The starting design was a 66-residue minibinder that laid two helices against a largely helical surface of its target, a phosphohydrolase (possibly one domain of it). All structures and binding outcomes described here were computed, and none was measured in an assay.

Target sequence: MEKVKNIFENSIDQSVAHRWKHAYRVMRRATILAEQLDEEVDLEILQISALLHDIDQPFNRKEEHVKRSIIKAEEILEEIGYPKDRILKVLDIIKQHSSEGKIDISTREAKILFDADKLDGVGAIGIARVFSLCGQNGLTPDEAIEWYRKKIEKASPFLQTSIGRRIAEEKLRYVREFFEKYYDEDKNII

Starting binder sequence: MSLELLAKILKVIIKYFKEEKKKGGKISKSDLKVLLVPFKALVYEYSGDGEEVEKIIKLFKKEFFS

Computed backbone of the complex, before any changes:
């Protein structure tokens, strides 16, 4: 149980393709949320922040991963000559988005990025990703489902936008139906 | 964001991933091709000209994967 929790909470996605697909989905989702919220946002800054928010490969410490991602994002943007004042905005958004729970997410872009990122872990894609990590780490499906179920039941209240919370509730309904079917088939052979 | 800015960022991101994989493993050609999928989608979205987009992607591939 503690080993399973550590694997999923600190798992390292070694696949470059999977990490890139996540970053791309987050950027696309953030763009859609920004459009639907009908609020003035700096779309360029938001999109760059989404692409770079998870650039560093995670280790078993989330805090160090966030700090390394911010450092690497700064290096990348400096290398391409992006304006310094806009670099600082990107780094601030990445920093704010990494706050678990209700810590000081004060900019609209950071709120949208937070929701876009969290939503990638909920729903059909979230289920697929959990089982992929399960297979990579030699875990049973039951262990993966139990961890994921506990994690996602707490996801919706922390979302920062009304649209994000509505989408999360729809995705959670699907996930609950999926697991209900899973347990039914496993126990009642249907 | 502009197509030029996206290309600059992706070029550096791909360089970073190549360096990371050298330390921990090898990136397959299929893995590298996945990195181009969202780039192609964004290029089509901004340009609207598929032929011009394919020319840019060929040059991009040549610079990053040769």

On the binder's first helix, I9, V12 and I13 met a hydrophobic patch formed by target I48, L52, I55, I76 and I80, while binder K15 paired with target E79. On the second helix, L35 and P38 rested against target W20, and binder E45 formed a salt bridge with target R28. Each candidate was made from the best design so far, called the template, and compared with it.

The variant with E to D at position 20 brought no clear gain or loss in predicted binding, and the template stayed. The shorter acid on the first helix still touched target Q57 but lost its salt bridge to target R19, suggesting that this pair contributed little.

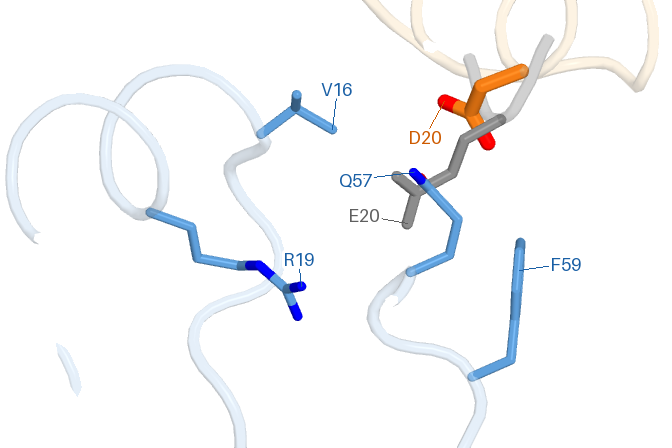
E to D at position 20, with the old side chain gray, the new one orange, and target V16, R19, Q57 and F59 blue. Each close-up shows one of several predicted models, with close polar atoms joined by dashes; only those that persist from model to model count as bonds in the text.

Under L to D at position 5, Y to H at position 16 and I to L at position 27, predicted affinity fell. Binder D5 lost the leucine's packing against target E44 and Y82, and loop residue L27 let go of target V16. Binder H16 stayed against target I55 and K72 and added a hydrogen bond to the I55 backbone, apparently too little compensation.

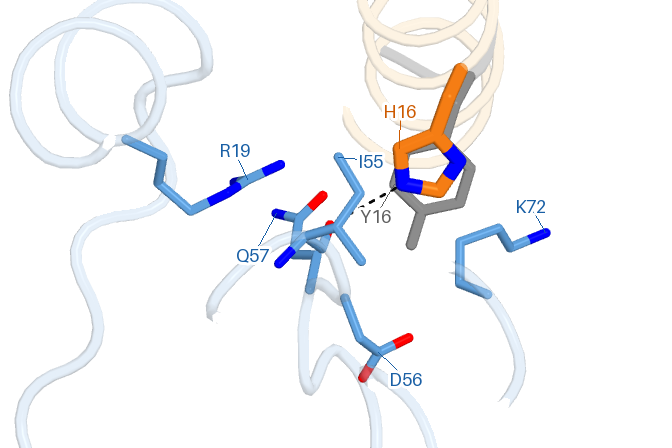
Y to H at position 16, near target I55, D56 and K72.

For S to E at position 30, the computed verdict was favorable, and this candidate became the template. Neither side chain at this second-helix position held a steady contact with the target. Elsewhere, binder F39 gained packing against target W20, binder L35 lost its backbone hydrogen bond to that residue, and binder E20 left target Q57. These changes offered no clear explanation.

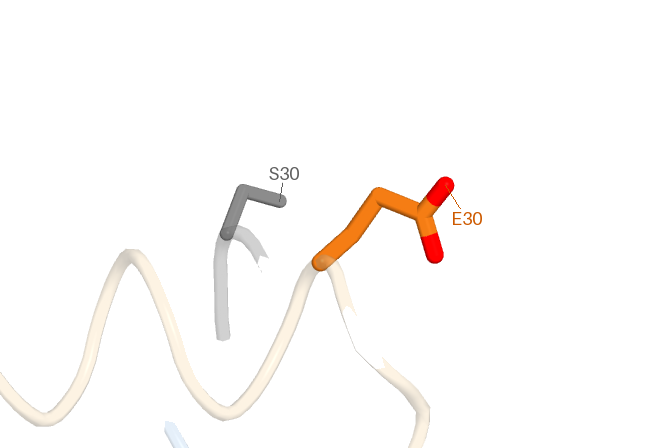
S to E at position 30, with no target residue near enough to draw.

With F to Y at position 17, the predicted binding outlook was negative. In the template, this first-helix phenylalanine touched target V16, whereas tyrosine also reached target W20 and I55. The broader contact did not explain the decline, though a hydroxyl can be costly to bury without a partner.

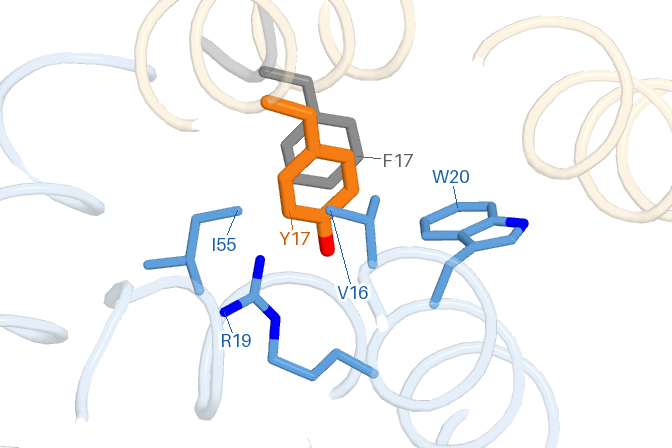
F to Y at position 17, beside target V16, R19, W20 and I55.

The variant with V to I at position 12 was dropped, as it was predicted to bind worse. Isoleucine retained valine's contacts with target I76 and E79 and extended to I80. Its extra carbon may have crowded a spot that valine already filled.

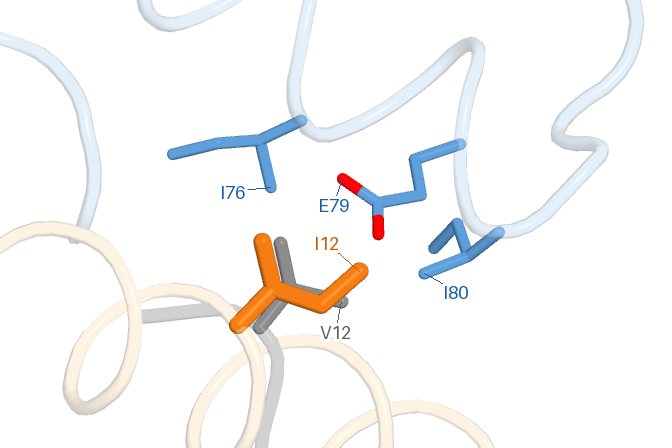
V to I at position 12, facing target I76, E79 and I80.

Under L to Y at position 5, L to K at position 35 and A to Y at position 41, modelled affinity fell sharply. Binder Y5 traded target E44 for I80, binder K35 traded target V16 for P58, and binder Y41 lay against target K21 and Y24, where alanine had only grazed Y24. The binder shifted, and its first helix lost contacts with target W20, L52 and I55. Added bulk and charge may together have unsettled the fit.

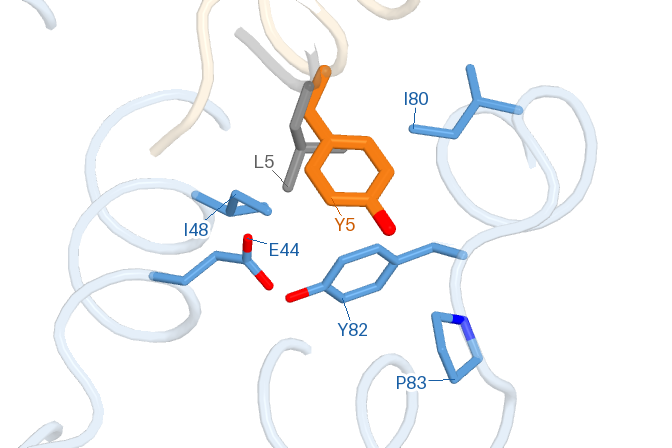
L to Y at position 5, among target E44, I48, I80 and Y82.

For L to A at position 10, L to Y at position 35 and E to R at position 45, the predicted verdict was unfavorable. Binder A10 and Y35 still met target W20, but binder R45 gave up the salt bridge to target R28 and merely brushed target I32. Reversing the charge opposite an arginine was a plausible cause, although it was not tested alone.

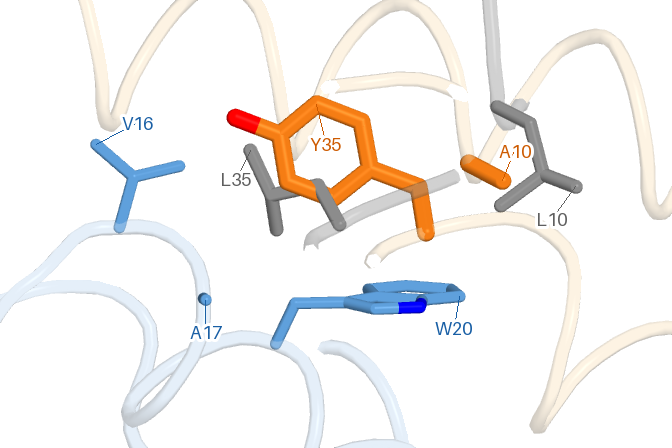
L to Y at position 35 and L to A at position 10, with target V16, A17 and W20.

With I to E at position 9, the computed binding outlook was strongly negative. Isoleucine had nestled against target I48 and I80, and with glutamate the binder could not be placed reliably. A charged group pays heavily for leaving water, and this nonpolar patch probably offered nothing in return.

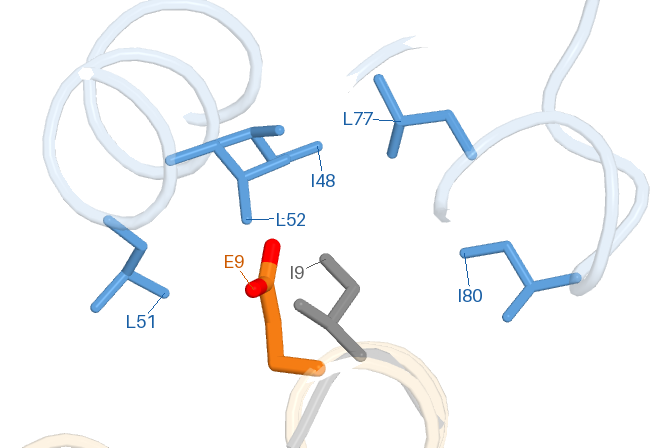
I to E at position 9, laid onto the template's pose near target I48, L52, L77 and I80.

The candidate with K to I at position 8, D to E at position 31 and Y to S at position 46 was discarded, with far worse predicted binding. Binder I8 kept the contact with target I80, and position 31 remained only lightly engaged. On the second helix, Y46 had leaned on target M27 and Q47 and hydrogen-bonded to the latter. Serine did neither, which may have contributed to the accompanying shift in pose.

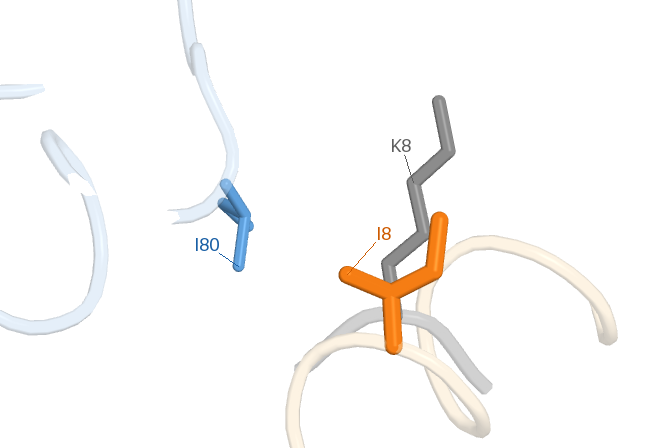
K to I at position 8, next to target I80.

Under K to L at position 8, K to R at position 15 and E to D at position 19, expected affinity dropped steeply. Binder L8 still touched target I80, binder R15 preserved the salt bridge to target E79, and position 19 had no lasting contact before or after. Binder Y16 lost its hydrogen bond to target D56 and its packing against target K72, but the size of the decline was hard to explain.

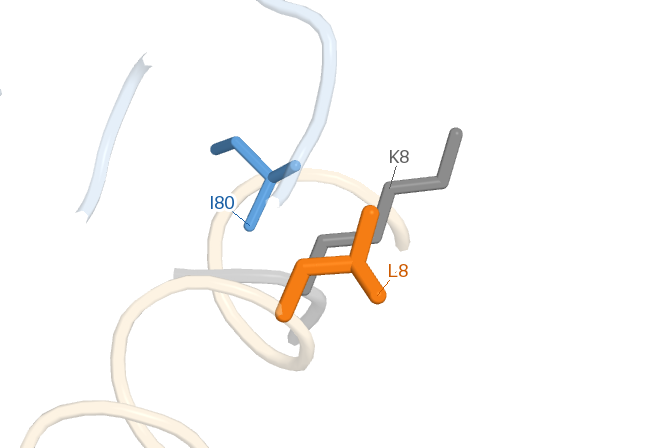
K to L at position 8, next to target I80.

For V to A at position 12, Y to Q at position 16 and L to E at position 35, the modelled verdict was unfavorable. Binder A12 kept target I76 but no longer reached E79, and binder Q16 lacked the hydrogen bond to target D56. Binder E35 lay against target A17 and K21 instead of V16 and W20. Reduced nonpolar packing on both helices was a reasonable reading.

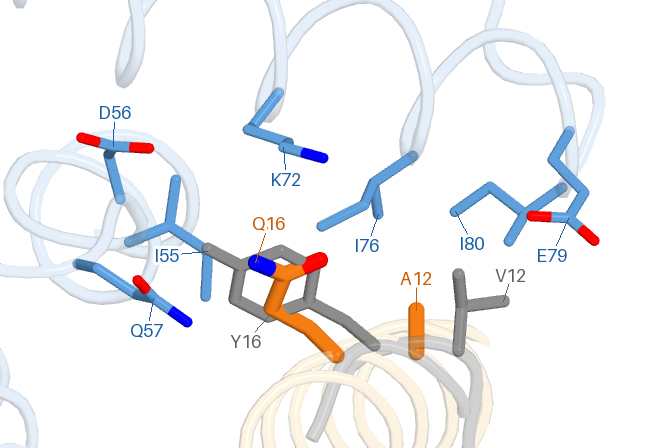
Y to Q at position 16 and V to A at position 12, with target I55, D56, K72, I76 and E79.

With K to H at position 15, F to I at position 17 and Y to L at position 46, the predicted outlook was negative. Binder I17 still met target V16, but binder H15 lost the salt bridge to target E79, and binder L46 lost hold of target M27 and Q47. Either loss could have mattered, since histidine is shorter than lysine and mostly uncharged, and leucine lacks tyrosine's reach and hydroxyl.

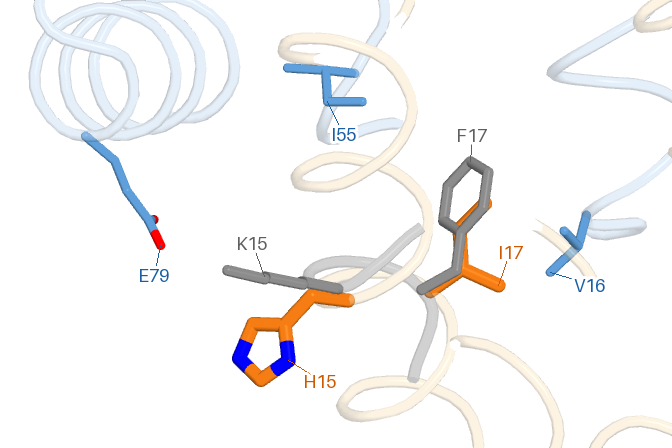
F to I at position 17 and K to H at position 15, with target V16, I55 and E79.

The variant with I to K at position 9 was dropped, being predicted to bind far worse. Where isoleucine had fitted against target I48 and I80, lysine left the binder without a dependable placement. Both charges had now fared badly here, pointing to a need for a nonpolar side chain.

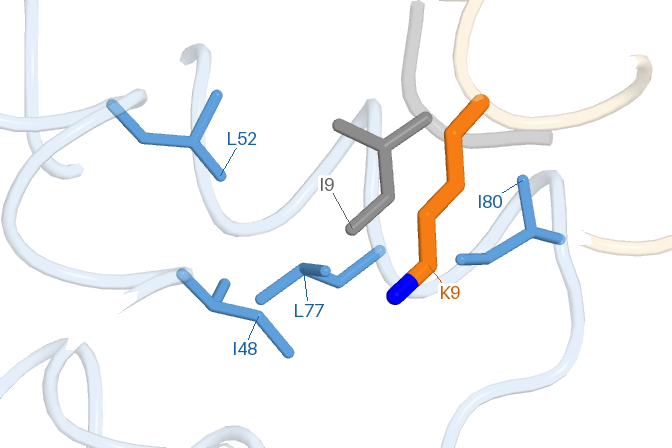
I to K at position 9, laid onto the template's pose near target I48, L52, L77 and I80.

Under Y to M at position 16, E to D at position 19 and V to S at position 34, predicted affinity rose, and all three mutations entered the template. Binder M16 gave up target I55 and D56, kept K72 and gained I76, so its flexible side chain may have suited the edge of the hydrophobic patch. Binder S34 touched target V16 in place of A17, while binder D19 made no steady contact. No single mutation could be credited.

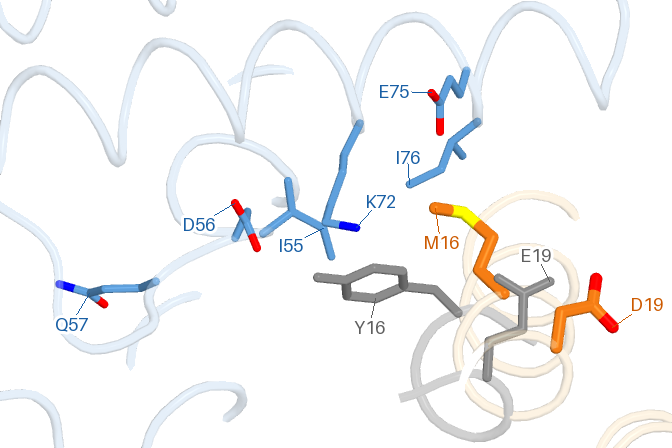
Y to M at position 16 and E to D at position 19, with target I55, D56, K72 and I76.

For A to P at position 41, the computed verdict was unfavorable. Neither residue held a contact with the target, yet binder F39 parted from target W20 and binder E45 from target Y24. Proline cannot donate a backbone hydrogen bond and probably distorted the second helix.

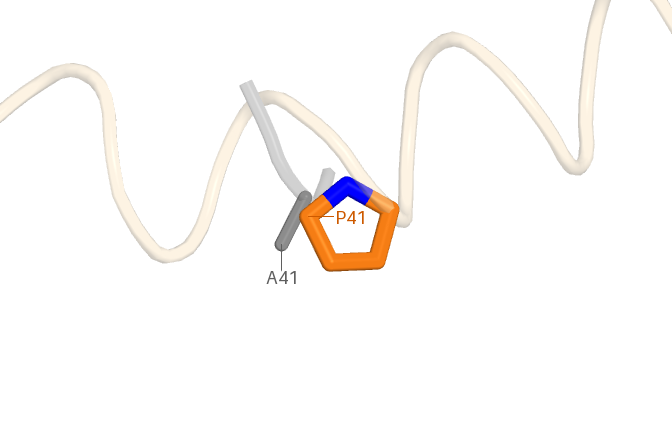
A to P at position 41, with the old binder laid onto the new pose and no target residue near enough to draw.

With K to R at position 15, F to Y at position 17 and P to V at position 38, the predicted outlook was positive, and all three were kept. Binder R15 maintained the salt bridge to target E79. Binder F17 had no stable contact in this template, whereas Y17 met target V16, P58 and F59 and hydrogen-bonded to target W20. Binder V38 added target A17 to proline's contact with W20 and may have steadied the helix. Tyrosine alone had been unfavorable earlier, so either its new surroundings suited it better or the accompanying mutations supplied the gain.

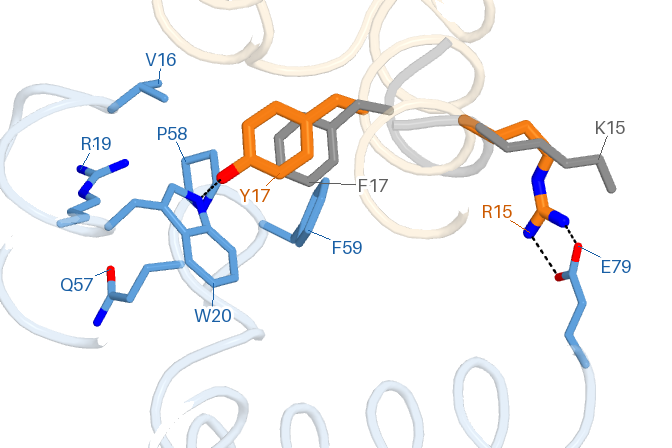
F to Y at position 17 and K to R at position 15, with target V16, W20, P58, F59 and E79.

That candidate was the best overall, with a confidently modelled interface and far better predicted binding than the start. It carried the new residues R15, M16, Y17, D19, E30, S34 and V38.

Final binder sequence: MSLELLAKILKVIIRMYKDEKKKGGKISKEDLKSLLVVFKALVYEYSGDGEEVEKIIKLFKKEFFS

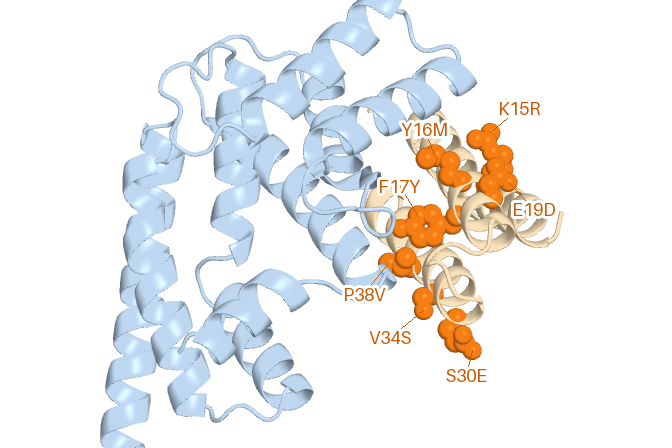
The final complex, with the target pale blue, the binder pale orange and side chains changed from the start as orange spheres.

Against this target, the predictions favored a closely fitted nonpolar face on the binder's first helix: I9 against target I48, L77 and I80, and a compact V12 against target I76. Evidence from combined mutations was less direct. It supported leucine at binder positions 5 and 35, methionine at 16, tyrosine at 46, and tyrosine at 17 where it could hydrogen-bond to target W20. It also supported a long positive side chain at binder position 15 for target E79 and an acid at 45 for target R28. Binder E30 was favored without any steady contact. The predictions argued against extra bulk at binder position 12, proline at 41 and, most strongly, either charge at 9.